# Mutating an antibody Fv against an AlpA family phage regulatory protein

Target, an AlpA family phage regulatory protein from Neisseriaceae: MNQENLTAQEVADLLGIGRRTFLQNYATRPDFPDRIRISKKVQFWKSSEIAQWQDRHQEKRPKVEPV

Starting Fv: VH: QVQLPESGPRLVKPSETLSLTCSVSGESINLGDINWTWIRQHPGKGLEWIGNIFYDGSTDYSPSLKTRLTISIDTSKNQFYLRLNSATAADTAVYYCARVSMVGIPRGGVDPANEVWGQGTTVTVSS VL: DIVMTQSPLSLPVTPGEPASISCRSSQSLLKPFGLRLLDWYLQKPGQSPQLLIYLASNRASGVPDRFSGSGSGTYFTLKISRVEAEDVGVYYCMQDFQTNPTFGQGTKVEIK

This is the structural model for those sequences.
């Protein structure tokens, strides 16, 4: 299974936001995907988990039949 | 500009609790890529890592200090704390707090490594 | 705990000449993705330690390119291509492999 490991900047780019905004307002949310910690100084996120998180926040507009 | 002044009593009696505060200015302590860290430096010795805390309150402790050690965080005050119970003369040291940033694995983008240390505060454990 | 052993412990230098410090670990510091979990710090006189090199070979922000790190497994080297007077102080290596990081005993660099 091929998953990309994303840095904080790469996740921010994927979400279309700044790195500082991601780390302060998104990475700290209880519902945001957990980081993978290799050491005290090395972390990353899995791109598949970010995509799943985005899907959960996609709003679907109701479809209405034309009159 | 991030600054991390340490504060607390400079003299602690044996068997009492050593308590220090790190006050973070210049940024929010509620960040998902920072180990908020305590390190000490004994007279005539090198550096010793004590422990760290993340924004969510989770901690890692030095095994040699773990039974006496509590690190806590207060995001509303932008501070984190060191408490070391049952102090002995061996705890005499310069204590530093540090902002230890985490980096990503190099692949198409590289996080710069930034690390900021406080100026240090000397704590003496003596009767 | 991983024991970090530095050599030499004292290094008198002449400005303009190269300098080299070695660091040995009691076990390999290699983790997946080719990560070498060894950092270098400098503590200048009267100052707090500052990060120089992380992950064996990457310079921290603002660190001049005369500083370079290399090594793998259990043996690592910090090199200064041309020593300047501002480079005096105590250099420490540190392992970030285990939950509890440990430092080398330090190498004091001073102008002779």
């Amino acid at each position: 299974m091929n998953q990309e490991n994303l840095t904080a900047q790469e996740v921010a780019d994927l979400l279309g936001i700044g790195r500082r905004t991601f780390l302060q307002n998104y990475a700290t949310r209880p519902d945001f995907p957990d980081r993978i910690r290799i050491s005290k100084k090395v972390q990353f996120w899995k791109s598949s988990e970010i995509a799943q998180w985005q899907d959960r926040h996609q709003e679907k507009r109701p479809k209405v039949e034309p009159v | 500009q991030v600054q991390l002044p340490e504060s607390g009593p400079r003299l602690v009696k044996p068997s009492e609790t050593l308590s220090l505060t790190c006050s973070v200015s210049g940024e929010s302590i509620n960040l998902g890529d920072i180990n908020w860290t305590w390190i000490r430096q004994h007279p005539g010795k090198g550096l010793e890592w004590i422990g760290n805390i993340f924004y969510d309150g989770s901690t890692d402790y030095s095994p040699s200090l773990k039974t006496r050690l509590t690190i806590s965080i207060d995001t509303s005050k932008n501070q984190f704390y060191l408490r070391l119970n049952s102090a002995t003369a061996a705890d005499t040291a310069v204590y530093y707090c540090a902002r230890v940033s985490m980096v990503g694995i190099p692949r198409g983008g590289v996080d710069p490594a930034n690390e900021v240390w406080g100026q240090g505060t000397t704590v003496t454990v003596s009767s | 705990d991983i024991v970090m052993t530095q050599s030499p412990l004292s290094l008198p230098v002449t400005p303009g000449e190269p300098a080299s410090i070695s660091c040995r670990s009691s076990q390999s510091l290699l983790k997946p993705f080719g990560l070498r979990l060894l950092d270098w710090y400098l503590q200048k006189p009267g100052q707090s330690p500052q990060l120089l090199i992380y992950l064996a070979s990457n310079r921290a922000s603002g660190v001049p390119d005369r500083f370079s790190g290399s090594g793998s497994g259990t043996y690592f080297t910090l090199k200064i291509s041309r020593v300047e007077a501002e480079d005096v102080g105590v250099y420490y290596c540190m392992q970030d492999f285990q939950t509890n990081p440990t430092f080398g005993q330090g190498t004091k660099v001073e102008i002779k």

Numbering is sequential along each chain, and residues without a VH or VL label belong to the target. All structures and outcomes here are unverified model predictions, not measurements.

The site centers on Arg37 to Phe44, two strands joined by a loop bearing Lys40 and Lys41. It extends to the N-terminal segment and the helix carrying Arg19, Leu23 and Gln24. Each mutant is compared with the parent, the best design so far.

## VH p.Arg107Tyr

VH Arg107, in CDR-H3, packs against Glu4 and forms a salt bridge with it. When p.Arg107Tyr is applied, contact with the target is expected to stay about as strong, so the parent stands. The tyrosine lies against Gln3 instead. Either this packing offsets the lost ion pair, or the pair contributes little.

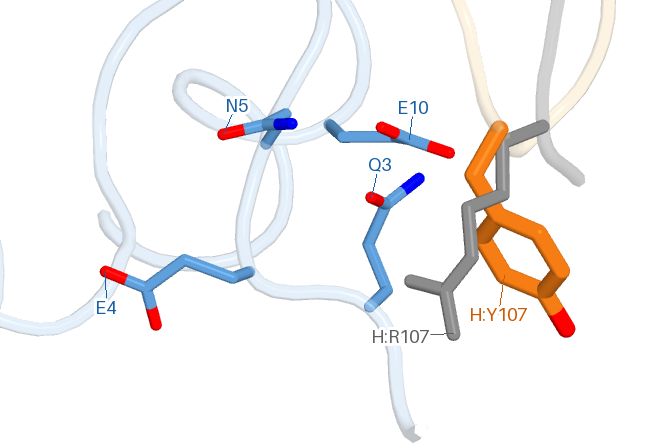
VH p.Arg107Tyr near Gln3, Glu4, Asn5 and Glu10, with the old side chain gray, the new one orange and target residues blue. The close-ups each come from a single predicted structure, whose polar contacts are dashed; the description keeps to bonds found in a majority of the models.

## VH p.Asp111Glu

VH Asp111, also in CDR-H3, rests against Thr7. The p.Asp111Glu mutant is predicted to bind more strongly, and it becomes the parent. Glutamate keeps the packing and adds a hydrogen bond to Thr7. Its extra methylene likely brings the carboxylate within reach.

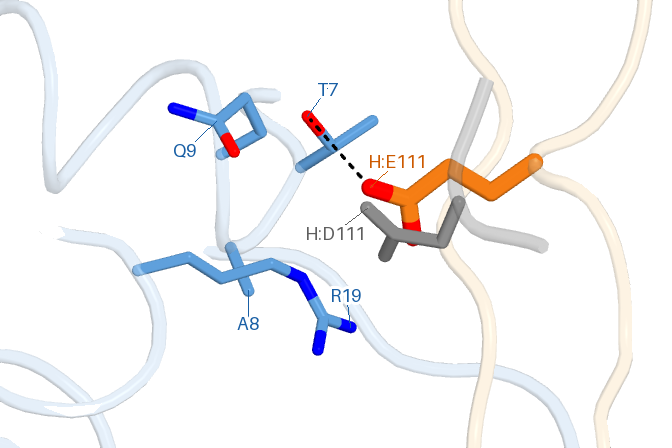
VH p.Asp111Glu with Thr7, Ala8, Gln9 and Arg19.

## VH p.Glu115Asp

VH Glu115, at the base of CDR-H3, forms a salt bridge with Lys41. The predicted affinity of p.Glu115Asp, set against the parent, comes out about even, and the mutation is not kept. Aspartate preserves the bridge, while VL Leu51 gains contact with Lys41. The flexible lysine can apparently meet an acid of either length.

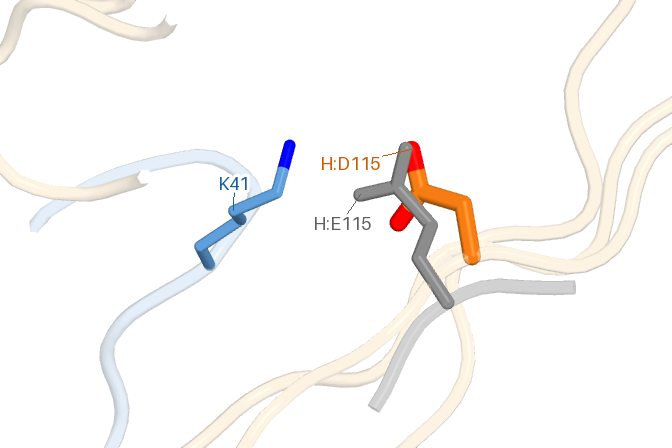
VH p.Glu115Asp with Lys41.

## VH p.Asp33Lys

VH Asp33, in CDR-H1, pairs with Arg19 and touches Leu23. Introducing p.Asp33Lys sharply lowers the predicted affinity, and the parent stays. The mutant's placement is too uncertain to assign contacts. Reversing the charge plausibly turns attraction to Arg19 into repulsion.

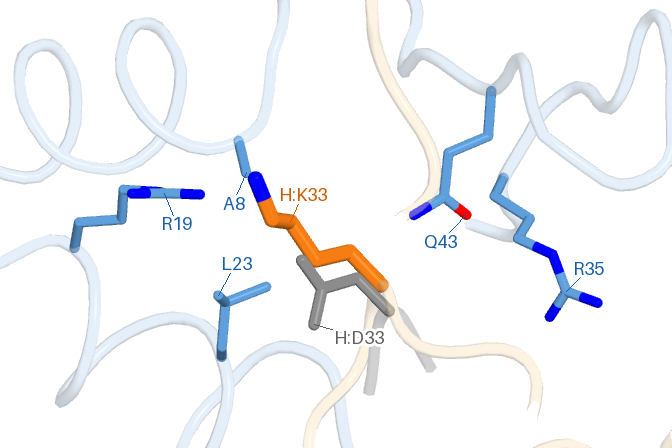
VH p.Asp33Lys with Ala8, Arg19, Leu23, Arg35 and Gln43.

## VH p.Asp33Ser

The same VH aspartate, the partner of Arg19, now becomes a small, neutral serine. When p.Asp33Ser is applied, contact with the target is expected to weaken, though less than with lysine, and VH Asp33 is retained. No reliable pose emerges. Together, the two mutants suggest that losing the salt bridge is costly and that a positive charge adds to the cost.

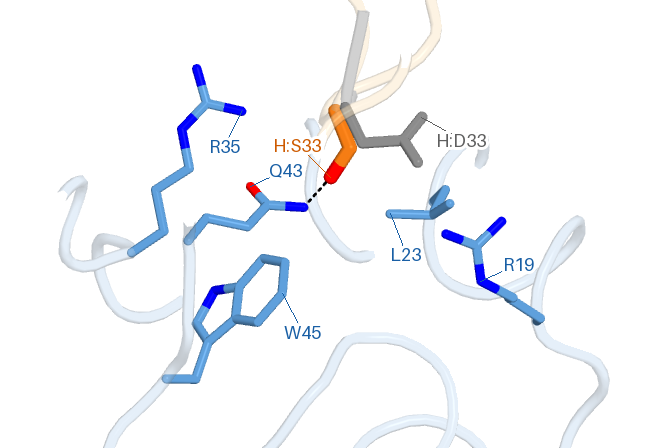
VH p.Asp33Ser with Arg19, Leu23, Arg35, Gln43 and Trp45.

## VH p.Asn35Phe

VH Asn35, in CDR-H1, hydrogen-bonds to the backbone of Lys40. The p.Asn35Phe mutant is predicted to bind less strongly and is dropped. Its contacts cannot be read with confidence, but a phenyl ring cannot supply that bond and may crowd the target's loop.

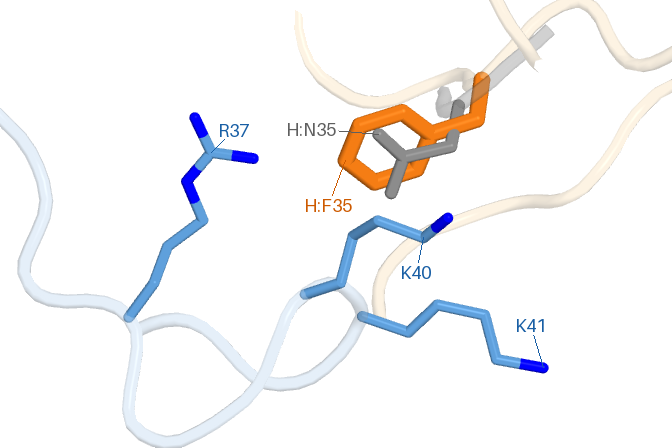
VH p.Asn35Phe with Arg37, Lys40 and Lys41.

## VH p.Met102Trp

VH Met102, in CDR-H3, lies against Arg37, Lys40, Lys41 and Gln43. The modelled affinity of p.Met102Trp comes out behind that of the parent, which stands. The model does not settle on a binding arrangement. A rigid indole is probably too bulky for the space that methionine fills.

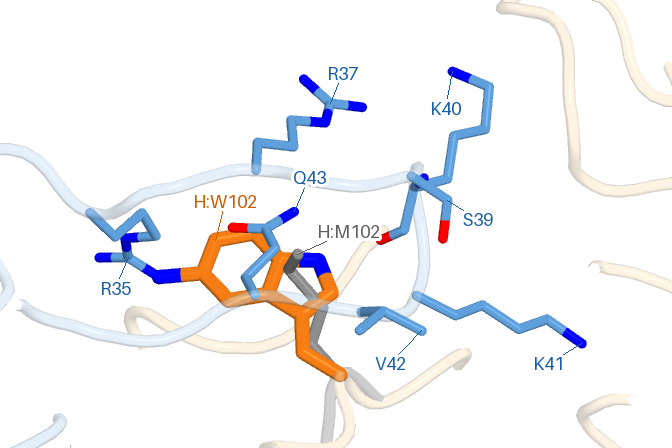
VH p.Met102Trp with Arg35, Arg37 and Ser39 through Gln43.

## VH p.Ser28Thr

VH Ser28, in CDR-H1, only grazes Gln24. Introducing p.Ser28Thr leaves the predicted affinity about the same, and serine stays. Threonine brushes Arg20 and Gln24, so this position seems too peripheral for an added methyl group to matter.

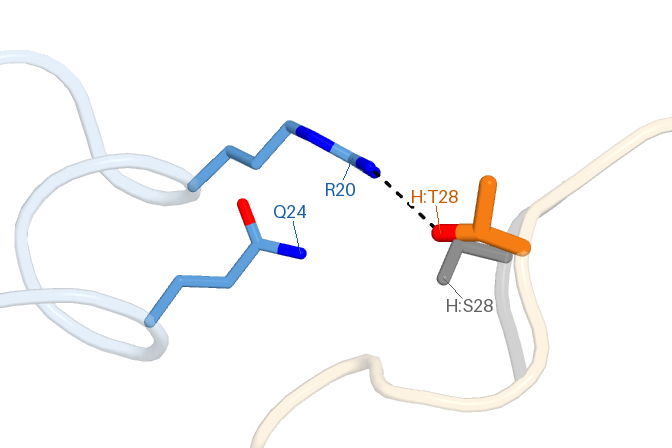
VH p.Ser28Thr with Arg20 and Gln24, the old binder superimposed on the new pose.

## VH p.Tyr55Leu and VL p.Asp96Phe

VH Tyr55, in CDR-H2, contacts Thr28. VL Asp96, in CDR-L3, hydrogen-bonds to Ser39 and the Lys41 backbone. When p.Tyr55Leu and p.Asp96Phe are applied together, contact with the target is expected to weaken greatly, and neither is kept. The pose is unreliable. Replacing the VL aspartate's polar bonds with a bulky ring is a plausible cause, but the two effects cannot be separated.

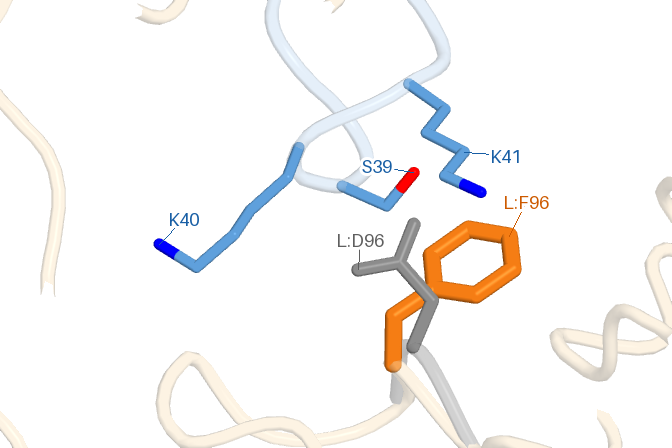
VL p.Asp96Phe with Ser39, Lys40 and Lys41, the mutant superimposed on the parent's pose.

## VH p.Gly104Leu

VH Gly104, in CDR-H3, makes only glancing contact with Thr7 and Gln43. The p.Gly104Leu mutant is expected to bind less strongly, so the parent is unchanged. Leucine cannot be placed with confidence. There may be no room for a side chain, or the loop may need backbone angles that favor glycine.

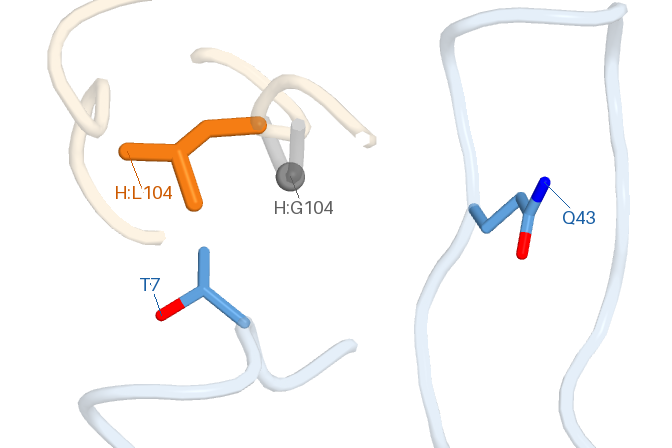
VH p.Gly104Leu with Thr7 and Gln43.

## VH p.Ser101Lys and VH p.Met102Ile

In CDR-H3, VH Ser101 skims Lys41, while VH Met102 contacts Arg37, Lys40, Lys41 and Gln43. The predicted affinity of the p.Ser101Lys, p.Met102Ile double mutant comes out ahead, and both mutations enter the parent.

The isoleucine packs against Lys41, Val42 and Gln43. New contacts join VL Pro32 to Ile38, VL Phe33 to Asn5 and VL Asp96 to Lys41. VH Gly32 loses its backbone bond to Leu23, and VH Ile105 leaves Val42. A compact branched side chain may suit the strand where tryptophan does not. The new lysine sits near the like-charged Arg19, which does not explain a gain, but neither mutation is tested alone and neither can take the credit.

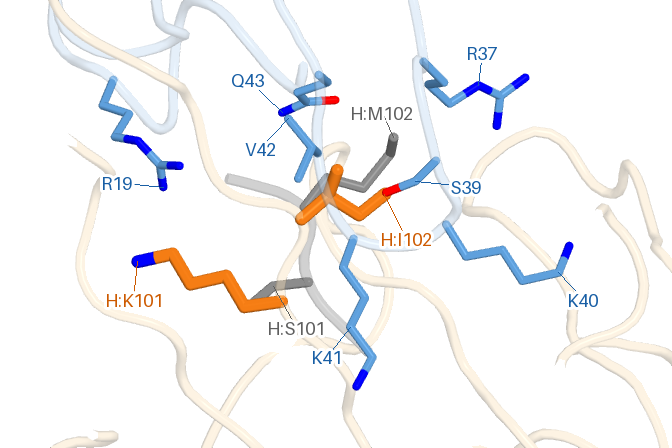
VH p.Ser101Lys and p.Met102Ile with Arg19, Arg37 and Ser39 through Gln43.

## VH p.Gly104Asn

VH Gly104 still lightly touches Thr7 and Gln43. Introducing the polar p.Gly104Asn lowers the predicted affinity by a wide margin, and glycine stays. No dependable pose results. Since both a polar and a hydrophobic replacement lose ground, space or backbone shape probably matters more here than polarity.

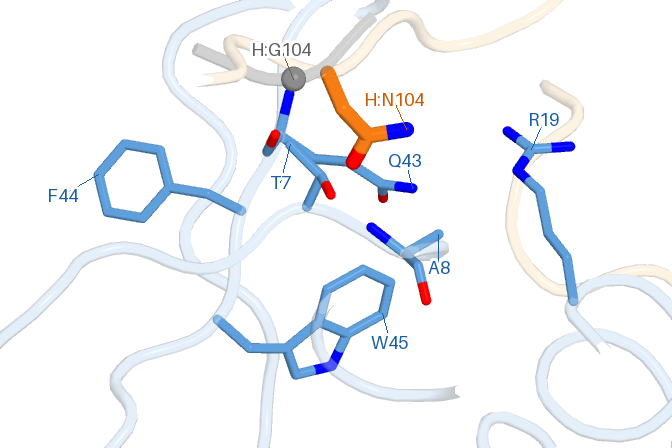
VH p.Gly104Asn with Thr7, Ala8, Arg19, Gln43, Phe44 and Trp45.

## VH p.Gly32Tyr

In the current parent, the backbone of VH Gly32, in CDR-H1, hydrogen-bonds to Arg35. When p.Gly32Tyr is applied, contact with the target is predicted to weaken greatly, and the mutation is discarded. The new contacts are uncertain. A large ring may keep this backbone from approaching the target.

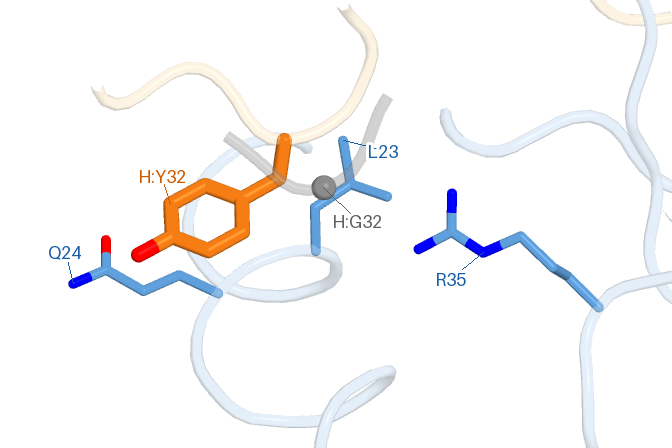
VH p.Gly32Tyr with Leu23, Gln24 and Arg35.

## VH p.Pro106Ser

VH Pro106, in CDR-H3, leans on Thr7. The p.Pro106Ser mutant is predicted to bind much more strongly, and it becomes the parent. Serine hydrogen-bonds to Glu10, and VH Ile105 regains Val42. In CDR-H2, VH Phe54 gains contact with Lys40 and VH Tyr55 with Arg37. The hydroxyl suits the target's carboxylate, and removing the proline ring may let the loop, and with it the Fv, settle more closely.

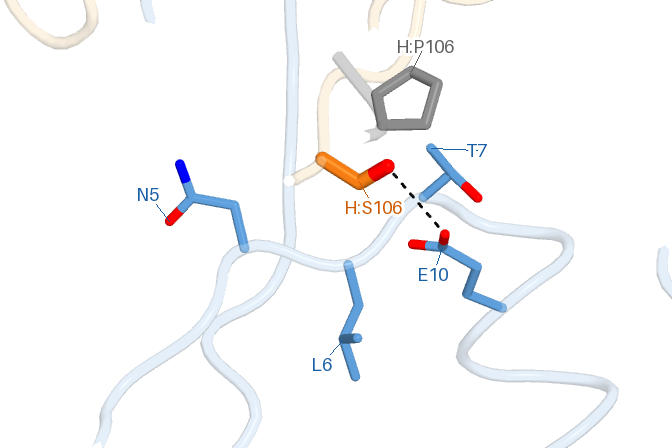
VH p.Pro106Ser with Asn5, Leu6, Thr7 and Glu10.

## VH p.Val103Ile and VL p.Lys31Asp

VH Val103, in CDR-H3, pairs backbone to backbone with Lys41 and Gln43. VL Lys31, in CDR-L1, packs against Ile38 and hydrogen-bonds to its backbone. The predicted affinity of the p.Val103Ile, p.Lys31Asp mutant comes out far behind, and the parent stands.

The isoleucine keeps the backbone pairing, while the aspartate touches Ile38 without the hydrogen bond. Also lost are the contacts of VH Phe54 with Lys40, VH Tyr55 with Arg37 and VL Phe33 with Asn5. A carboxylate cannot donate a bond to a backbone carbonyl as lysine can, which may contribute, although the bulkier isoleucine could share the blame.

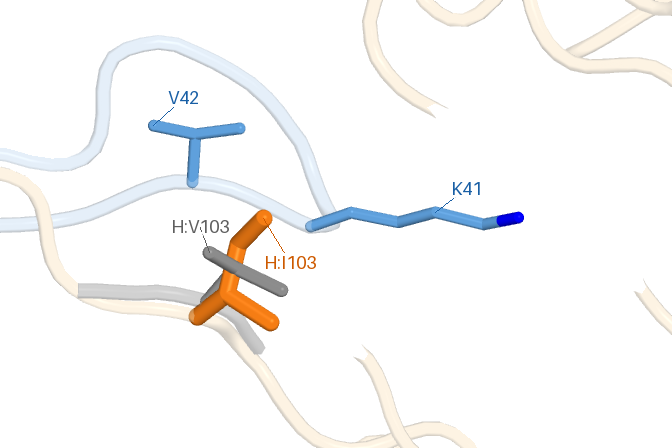
VH p.Val103Ile with Lys41 and Val42.

## The resulting Fv

The best design carries VH p.Ser101Lys, p.Met102Ile, p.Pro106Ser and p.Asp111Glu. It is predicted to bind far better than the starting Fv, with moderate confidence in the modelled interface.

Final Fv: VH: QVQLPESGPRLVKPSETLSLTCSVSGESINLGDINWTWIRQHPGKGLEWIGNIFYDGSTDYSPSLKTRLTISIDTSKNQFYLRLNSATAADTAVYYCARVKIVGISRGGVEPANEVWGQGTTVTVSS VL: DIVMTQSPLSLPVTPGEPASISCRSSQSLLKPFGLRLLDWYLQKPGQSPQLLIYLASNRASGVPDRFSGSGSGTYFTLKISRVEAEDVGVYYCMQDFQTNPTFGQGTKVEIK

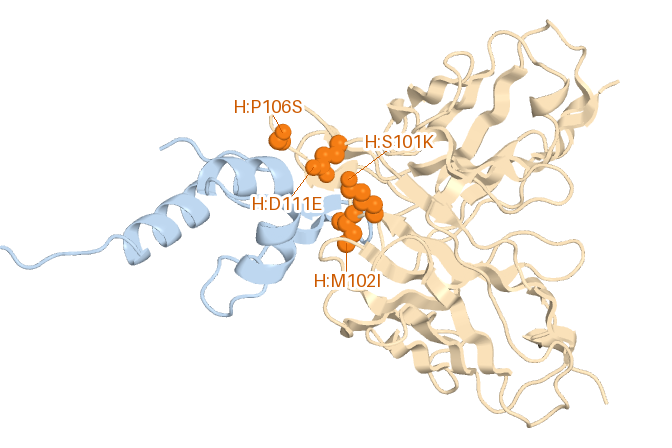
The final complex, with the target pale blue, the binder pale orange and side chains that differ from the start as orange spheres.

## What this target wants from a binder

The predictions favor a polar, acidic cradle for the Ser39 to Lys41 stretch. VH Asn35 and VL Asp96 supply hydrogen bonds, VH Asp60 pairs with Lys40, and VL Asp39 and either acid at VH 115 pair with Lys41. Arg19 calls for a negative charge at VH 33. The aromatic VH Phe54 and Tyr55 cover Arg37, while VL Lys31 and Phe33 hold Ile38.

In CDR-H3, the models favor backbone pairing with the target's strand through VH Val103 and Ile105, next to a medium-sized aliphatic residue at VH 102. They also favor a small hydrogen-bond donor at VH 106 for Glu10, and glutamate over aspartate at VH 111, although its hydrogen bond to Thr7 is absent from the final model. VH 28 and VH 107 appear more tolerant.

The predictions argue against replacing VH Gly32 or Gly104, putting large rings at VH 35 or VH 102, and removing or reversing the charge at VH 33. Changes at VH Tyr55, VH Val103, VL Lys31 and VL Asp96 also warrant caution, though the evidence there comes only from double mutants.